The target is prophage PSSB64-02, from Pseudomonas.

Target sequence: MNSTIPNLKQLAEEAEFQMAAAKDQLEWFSALARAISRDVEHNAGRDVVVLAHLANYLGDTGAPGTESAIEMFGKIARSESAPQNPDMTNRGAHAEGAPQ

Starting binder: KKTKKELKAQIKETEEAKEILEEIIEKITKAAEKLAKDADDDDDDDDEEKIDVLQTWLSYLNANKKQAEAALEVLELQLASA

All structures and binding effects here were predicted rather than measured, and may be mistaken.

## Design 1: L21A

Leu21, in the binder's first helix, rested against the target's Leu26. With alanine there, the design ranked better and became the parent. Ala21 still reached Leu26, while the binder's Thr14, Ala17 and Ile20 gained contacts with the target's Met19, Lys23 and Leu26, respectively. The smaller side chain probably let the helix settle closer.

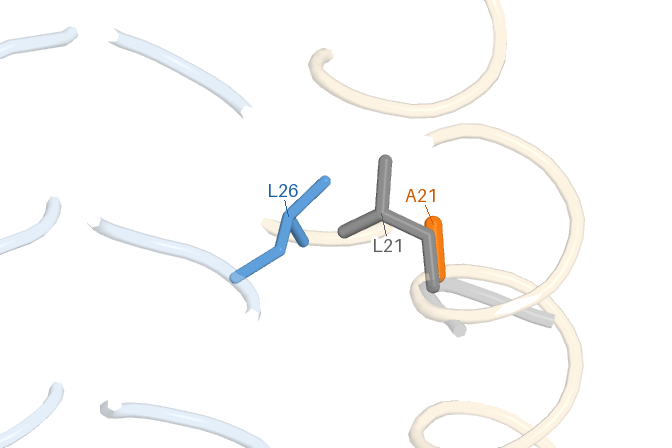
L21A beside the target's Leu26, with the old side chain gray, the new one orange and target residues blue. The close-ups each come from a single predicted structure, whose polar contacts are dashed; the text counts only contacts that most of the models share.

## Design 2: T14E+K34R+A80R+S81N

In the parent, Thr14 touched the target's Met19 and Lys34 its Val40 and Glu41, while Ala80 and Ser81 only grazed the target. Predicted binding was weaker. Glu14 and Arg34 kept the same partners, but the binder's Glu16 and Ala17 lost the target's Lys23, and Ala21 lost Leu26. The first helix may have shifted, though no single mutation could be blamed.

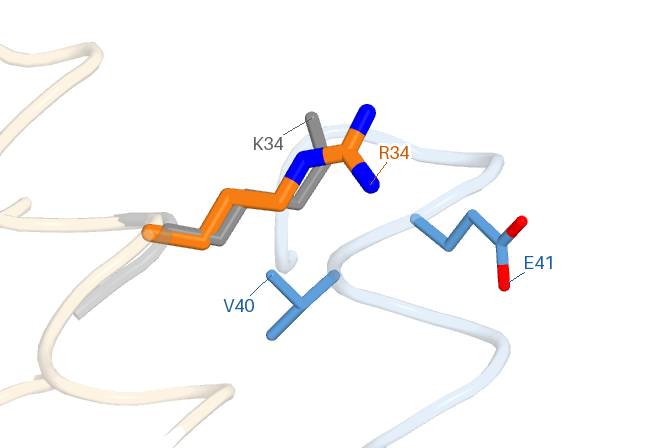
K34R with the target's Val40 and Glu41.

## Design 3: I28L

The binder's Ile28 lay against the target's Ala33 and Ile36. Its replacement was inferior by the score. Leu28 kept Ala33 but lost Ile36. Leucine is similarly hydrophobic but branches farther from the backbone, so shape was the likely difference.

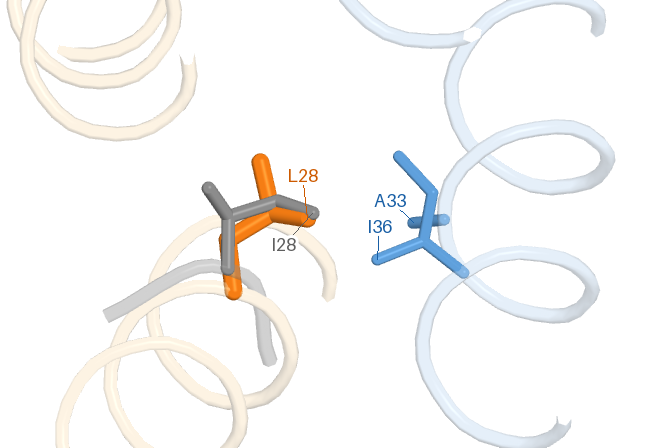
I28L with the target's Ala33 and Ile36.

## Design 4: E13D+E16Q+K50W+A68P

The binder's Glu13 and Glu16 both formed salt bridges with the target's Lys23, and Ala68 touched its Met19. Lys50 hydrogen-bonded to the target's loop backbone at Ala44 and Gly45 and lay along Val48 and Val49. The design ranked about level with the parent, which was kept.

Both salt bridges and the loop bonds vanished, while Pro68 still met Met19. New contacts, including a hydrogen bond from the binder's Glu49 to the target's His53, may have compensated, or the lost polar contacts may have been worth little.

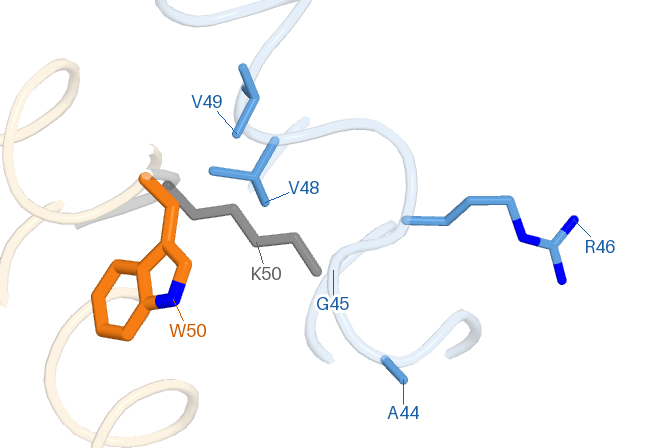
K50W near the target's Ala44, Gly45, Val48 and Val49.

## Design 5: E73A

Glu73, in the binder's second helix, touched the target's Ala77. Predicted binding was essentially unchanged, and the mutation was dropped. Ala73 only brushed Ala77, suggesting that the glutamate had contributed little.

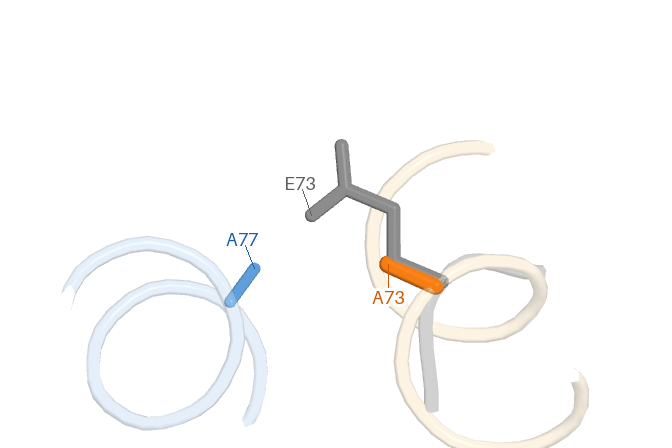
E73A with the target's Ala77.

## Design 6: K1S+Q10E+Y60H+S81A

The binder's Lys1 and Ser81 scarcely met the target, and Gln10 hydrogen-bonded to its Glu16. Tyr60 covered the target's Asn56, Gly59, Asp60 and Ala63, with a hydrogen bond to Asp60. This combination was superior by the score and became the parent.

His60 kept that bond and gave up only Ala63, and the binder's Val53 gained the target's Val49. A smaller polar ring may have suited this surface. However, Glu10 now placed a negative charge near the target's Glu16, normally a penalty, and the contacts did not clearly explain the gain.

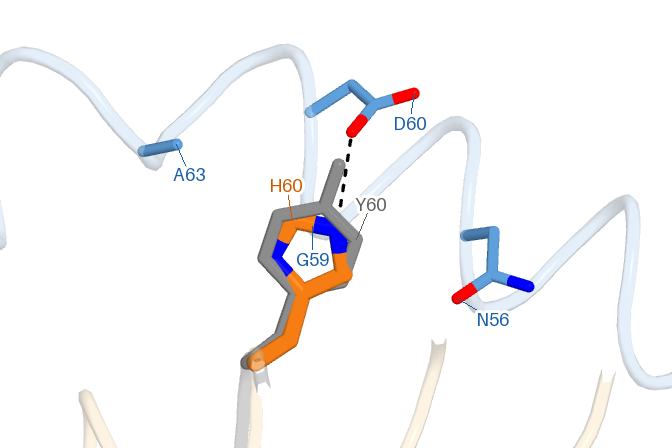
Y60H with the target's Asn56, Gly59, Asp60 and Ala63.

## Design 7: K4R+V53S+A68L+A70K

The binder's Val53 sat against the target's Val49, Ala52 and His53, Ala68 against Met19, and Ala70 against Phe73. Lys4 had no regular partner. The design ranked worse and was set aside.

Ser53 only skimmed the target, Lys70 lost Phe73, and Leu68 met Ala22 instead of Met19. Putting polar side chains at two hydrophobic contacts was a plausible cause, although neither was tested alone.

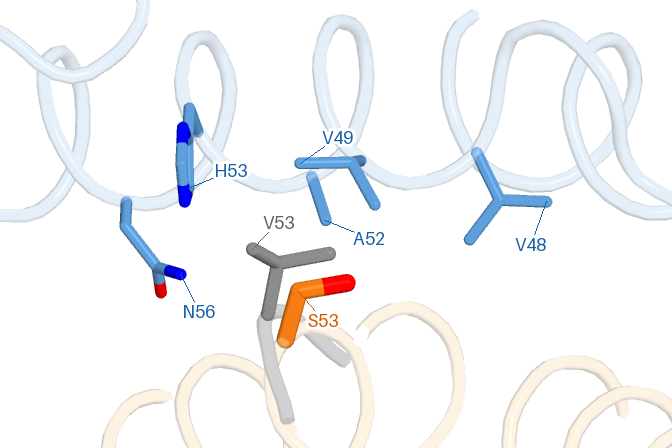
V53S near the target's Val49, Ala52, His53 and Asn56.

## Design 8: L54S+L75I+L77F+A81Q

Three binder leucines were involved: Leu54 contacted the target's Ile36 and Val48, Leu75 its Ala12, and Leu77 its Leu8, Ala77 and Glu80. Ala81 had no consistent contact. Predicted binding was far weaker.

The binder could not be placed reliably, so there were no new contacts to interpret. Serine may have left a hydrophobic gap at position 54, or the phenylalanine may have crowded its neighbors.

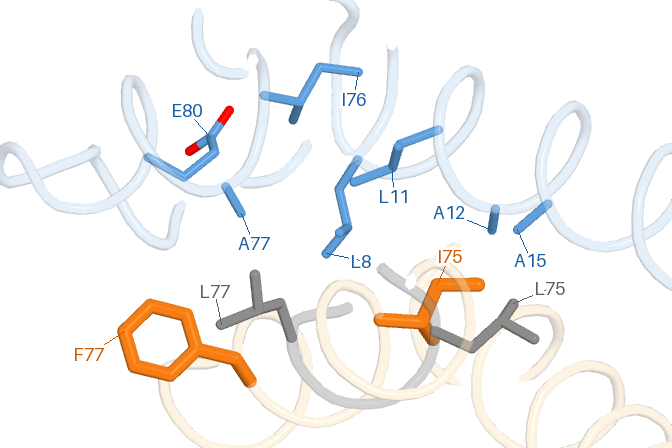
L75I and L77F near the target's Leu8, Ala12, Ala77 and Glu80.

## Design 9: E16L+A17I+K34R+L54M

The binder's Glu16 formed a salt bridge with the target's Lys23, which Ala17 also touched. Lys34 met the target's Val40 and Glu41, and Leu54 its Ile36 and Val48. By the score the design was comparable to the parent, which stayed.

The salt bridge disappeared, Arg34 kept only Val40, and Met54 kept only Val48. The larger Ile17 reached both Met19 and Lys23, perhaps offsetting those losses.

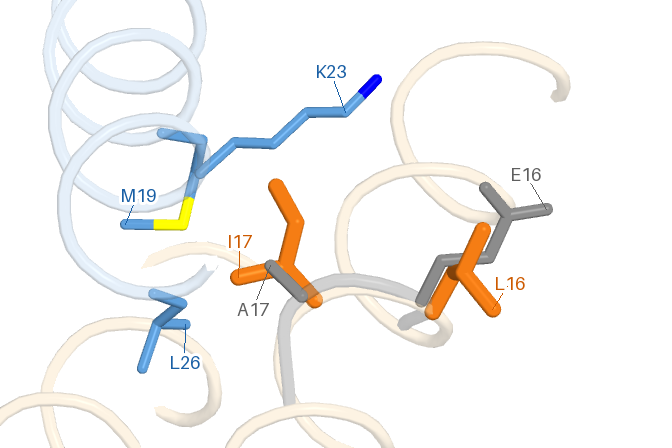
A17I and E16L near the target's Met19, Lys23 and Leu26.

## Design 10: W57F

The binder's Trp57 filled a hydrophobic patch formed by the target's Phe29, Leu32, Ala33, Ile36 and Ala55. The design ranked about the same and was not adopted. Phe57 retained all of these but Leu32, and the binder's His60 gained Phe29. A smaller aromatic ring apparently covered enough of the patch.

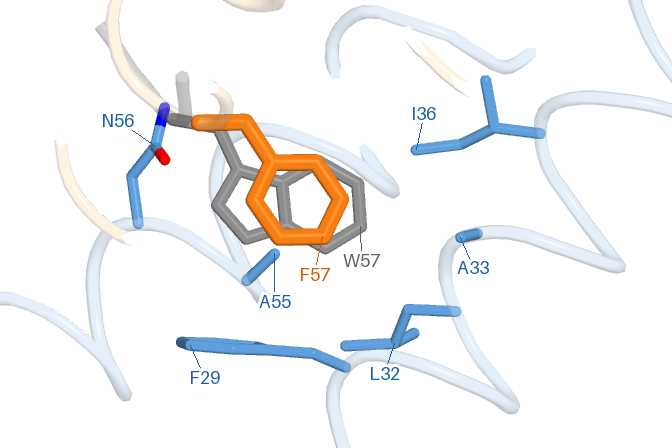
W57F with the target's Phe29, Leu32, Ala33, Ile36 and Ala55.

## Design 11: K2M+I20S+Q67L+A81E

The binder's Lys2 formed a salt bridge with the target's Glu16, Ile20 touched its Leu26, and Gln67 lay among its Met19, Thr66 and Ile70. Ala81 had no lasting partner. Predicted binding was stronger, making this the new parent.

Leu67 kept the glutamine's partners and added Phe73, and Met2 lay against Ala12 and Glu16. Ser20 and Glu81 made only faint contact. Leucine in largely nonpolar surroundings was an appealing explanation, but the credit belonged to the whole set. The binder's Ile28 also lost the target's Ile36, so losing that contact may not fully explain Design 3.

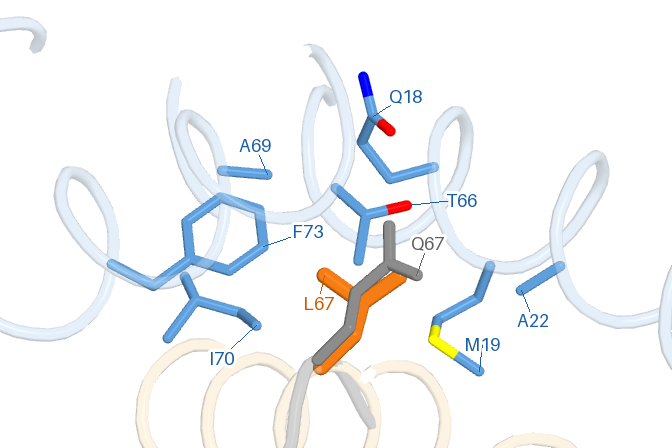
Q67L among the target's Met19, Thr66, Ile70 and Phe73.

## Design 12: K50R

The binder's Lys50 bonded to the backbone of the target's Ala44 and Gly45 and touched Val48 and Val49. Arginine left the ranking about where it was, and lysine was retained. Arg50 kept only Val49. As in Design 4, the loop bonds seemed dispensable, though new contacts elsewhere may have masked a cost.

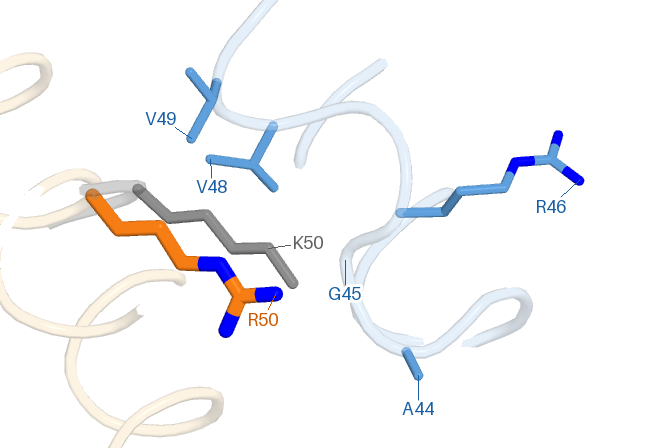
K50R near the target's Ala44, Gly45, Val48 and Val49.

## Design 13: L75Y

Leu75 of the binder rested on the target's Ala12 and Ala15. The variant was neither superior nor inferior by the score, so the parent stood. Tyr75 kept both contacts and hydrogen-bonded to the target's backbone at Ala15 and Glu16. Such bonds replace bonds to water, which may be why they brought no net gain.

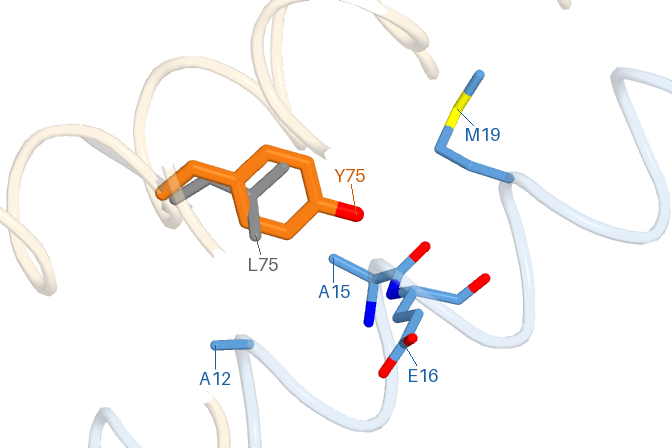
L75Y with the target's Ala12, Ala15 and Glu16.

## Design 14: T56K

The binder's Thr56 touched the target's Asn56. With lysine, predicted binding hardly moved, and the mutation was not carried forward. Lys56 kept that contact and added a salt bridge to the target's Asp60. Ordering a flexible, well-hydrated side chain may have cost as much as the bridge provided.

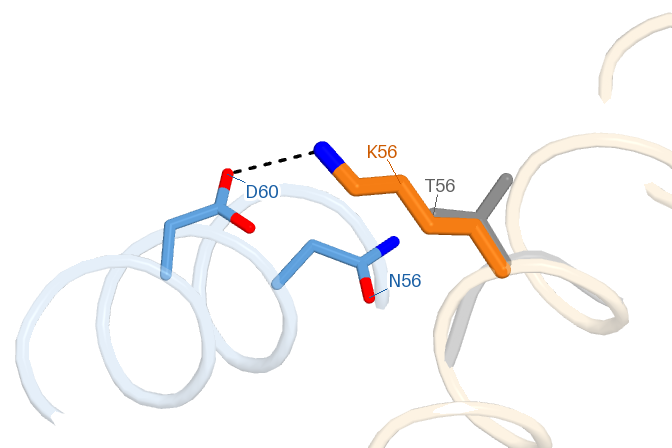
T56K with the target's Asn56 and Asp60.

## Design 15: L35F

The binder's Leu35 leaned on the target's Val40 and Val48. This design ranked alongside the parent without replacing it. Phe35 met the same valines, while the binder's Lys27 lost the target's Ala33 and Ser37. The ring seemed to fit without finding anything more to cover.

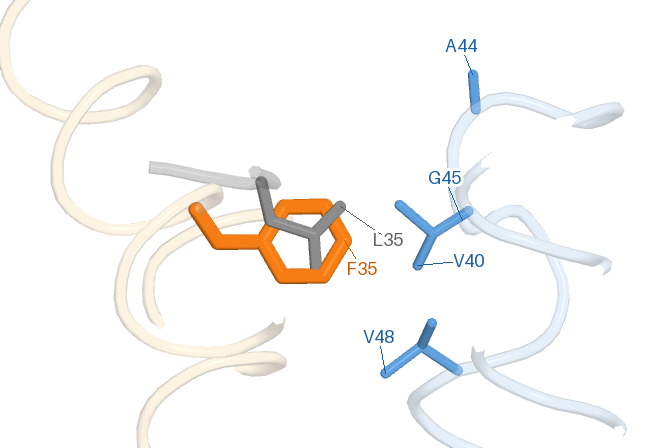
L35F with the target's Val40 and Val48.

## Design 16: M2F+E10Y+E49D+L61W

The binder's Met2 touched the target's Ala12 and Glu16, and Glu10 also lay against that glutamate. Glu49 contacted the target's Val49, and Leu61 its Phe29. The design ranked far worse, and no dependable binding arrangement emerged. Three larger aromatic side chains may have overcrowded the interface, with Trp61 one suspect, but the cause remained unresolved.

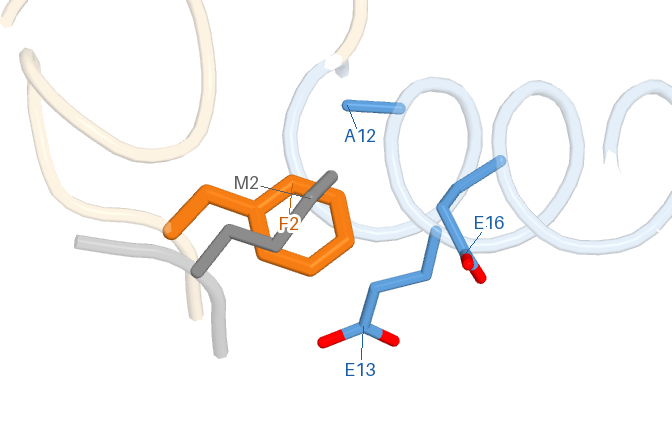
M2F near the target's Ala12, Glu13 and Glu16.

## The overall best design

Design 11 was the best overall and ranked far better than the start, with a confidently predicted interface. Its net mutations were K1S+K2M+Q10E+I20S+L21A+Y60H+Q67L+S81E.

Final binder: SMTKKELKAEIKETEEAKESAEEIIEKITKAAEKLAKDADDDDDDDDEEKIDVLQTWLSHLNANKKLAEAALEVLELQLAEA

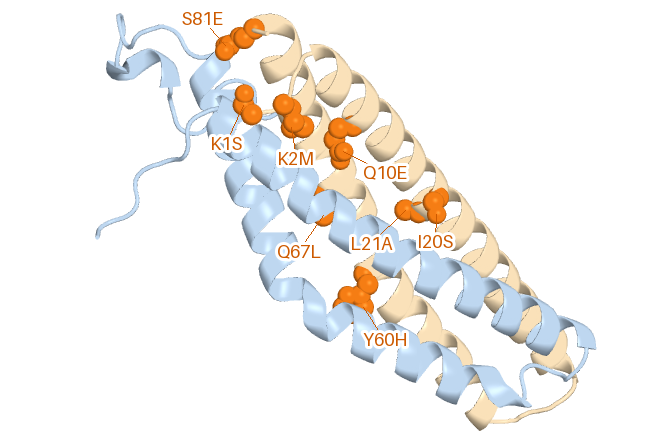
The final complex, with the target pale blue, the binder pale orange and side chains that differ from the start as orange spheres.

## What this target wants from a binder

The predictions favored a long, mostly hydrophobic interface across both binder helices. Its center was an aromatic residue at binder position 57, tryptophan or phenylalanine, flanked by Ile24, Ile28, Leu54 and Leu61 over the target's Phe29, Ala33 and Ile36. Toward one end, the binder's Leu35 and Val53 met the target's Val40, Val48 and Ala52. Toward the other, its Leu67, Ala70, Ala71, Val74 and Leu77 covered the target's Met19, Phe73 and Leu8.

Alanine was favored over leucine at binder position 21, the only gain traced to a single mutation. His60, bonded to the target's Asp60, and Leu67 each arrived within a better-ranked group. Adding polar bonds at binder positions 56 and 75, or losing them at 50, made little predicted difference.

The predictions argued against leucine at binder position 28. Less certainly, because the mutations came in groups, they discouraged polar residues at 53, 54 and 70 and large rings at 61 and 77.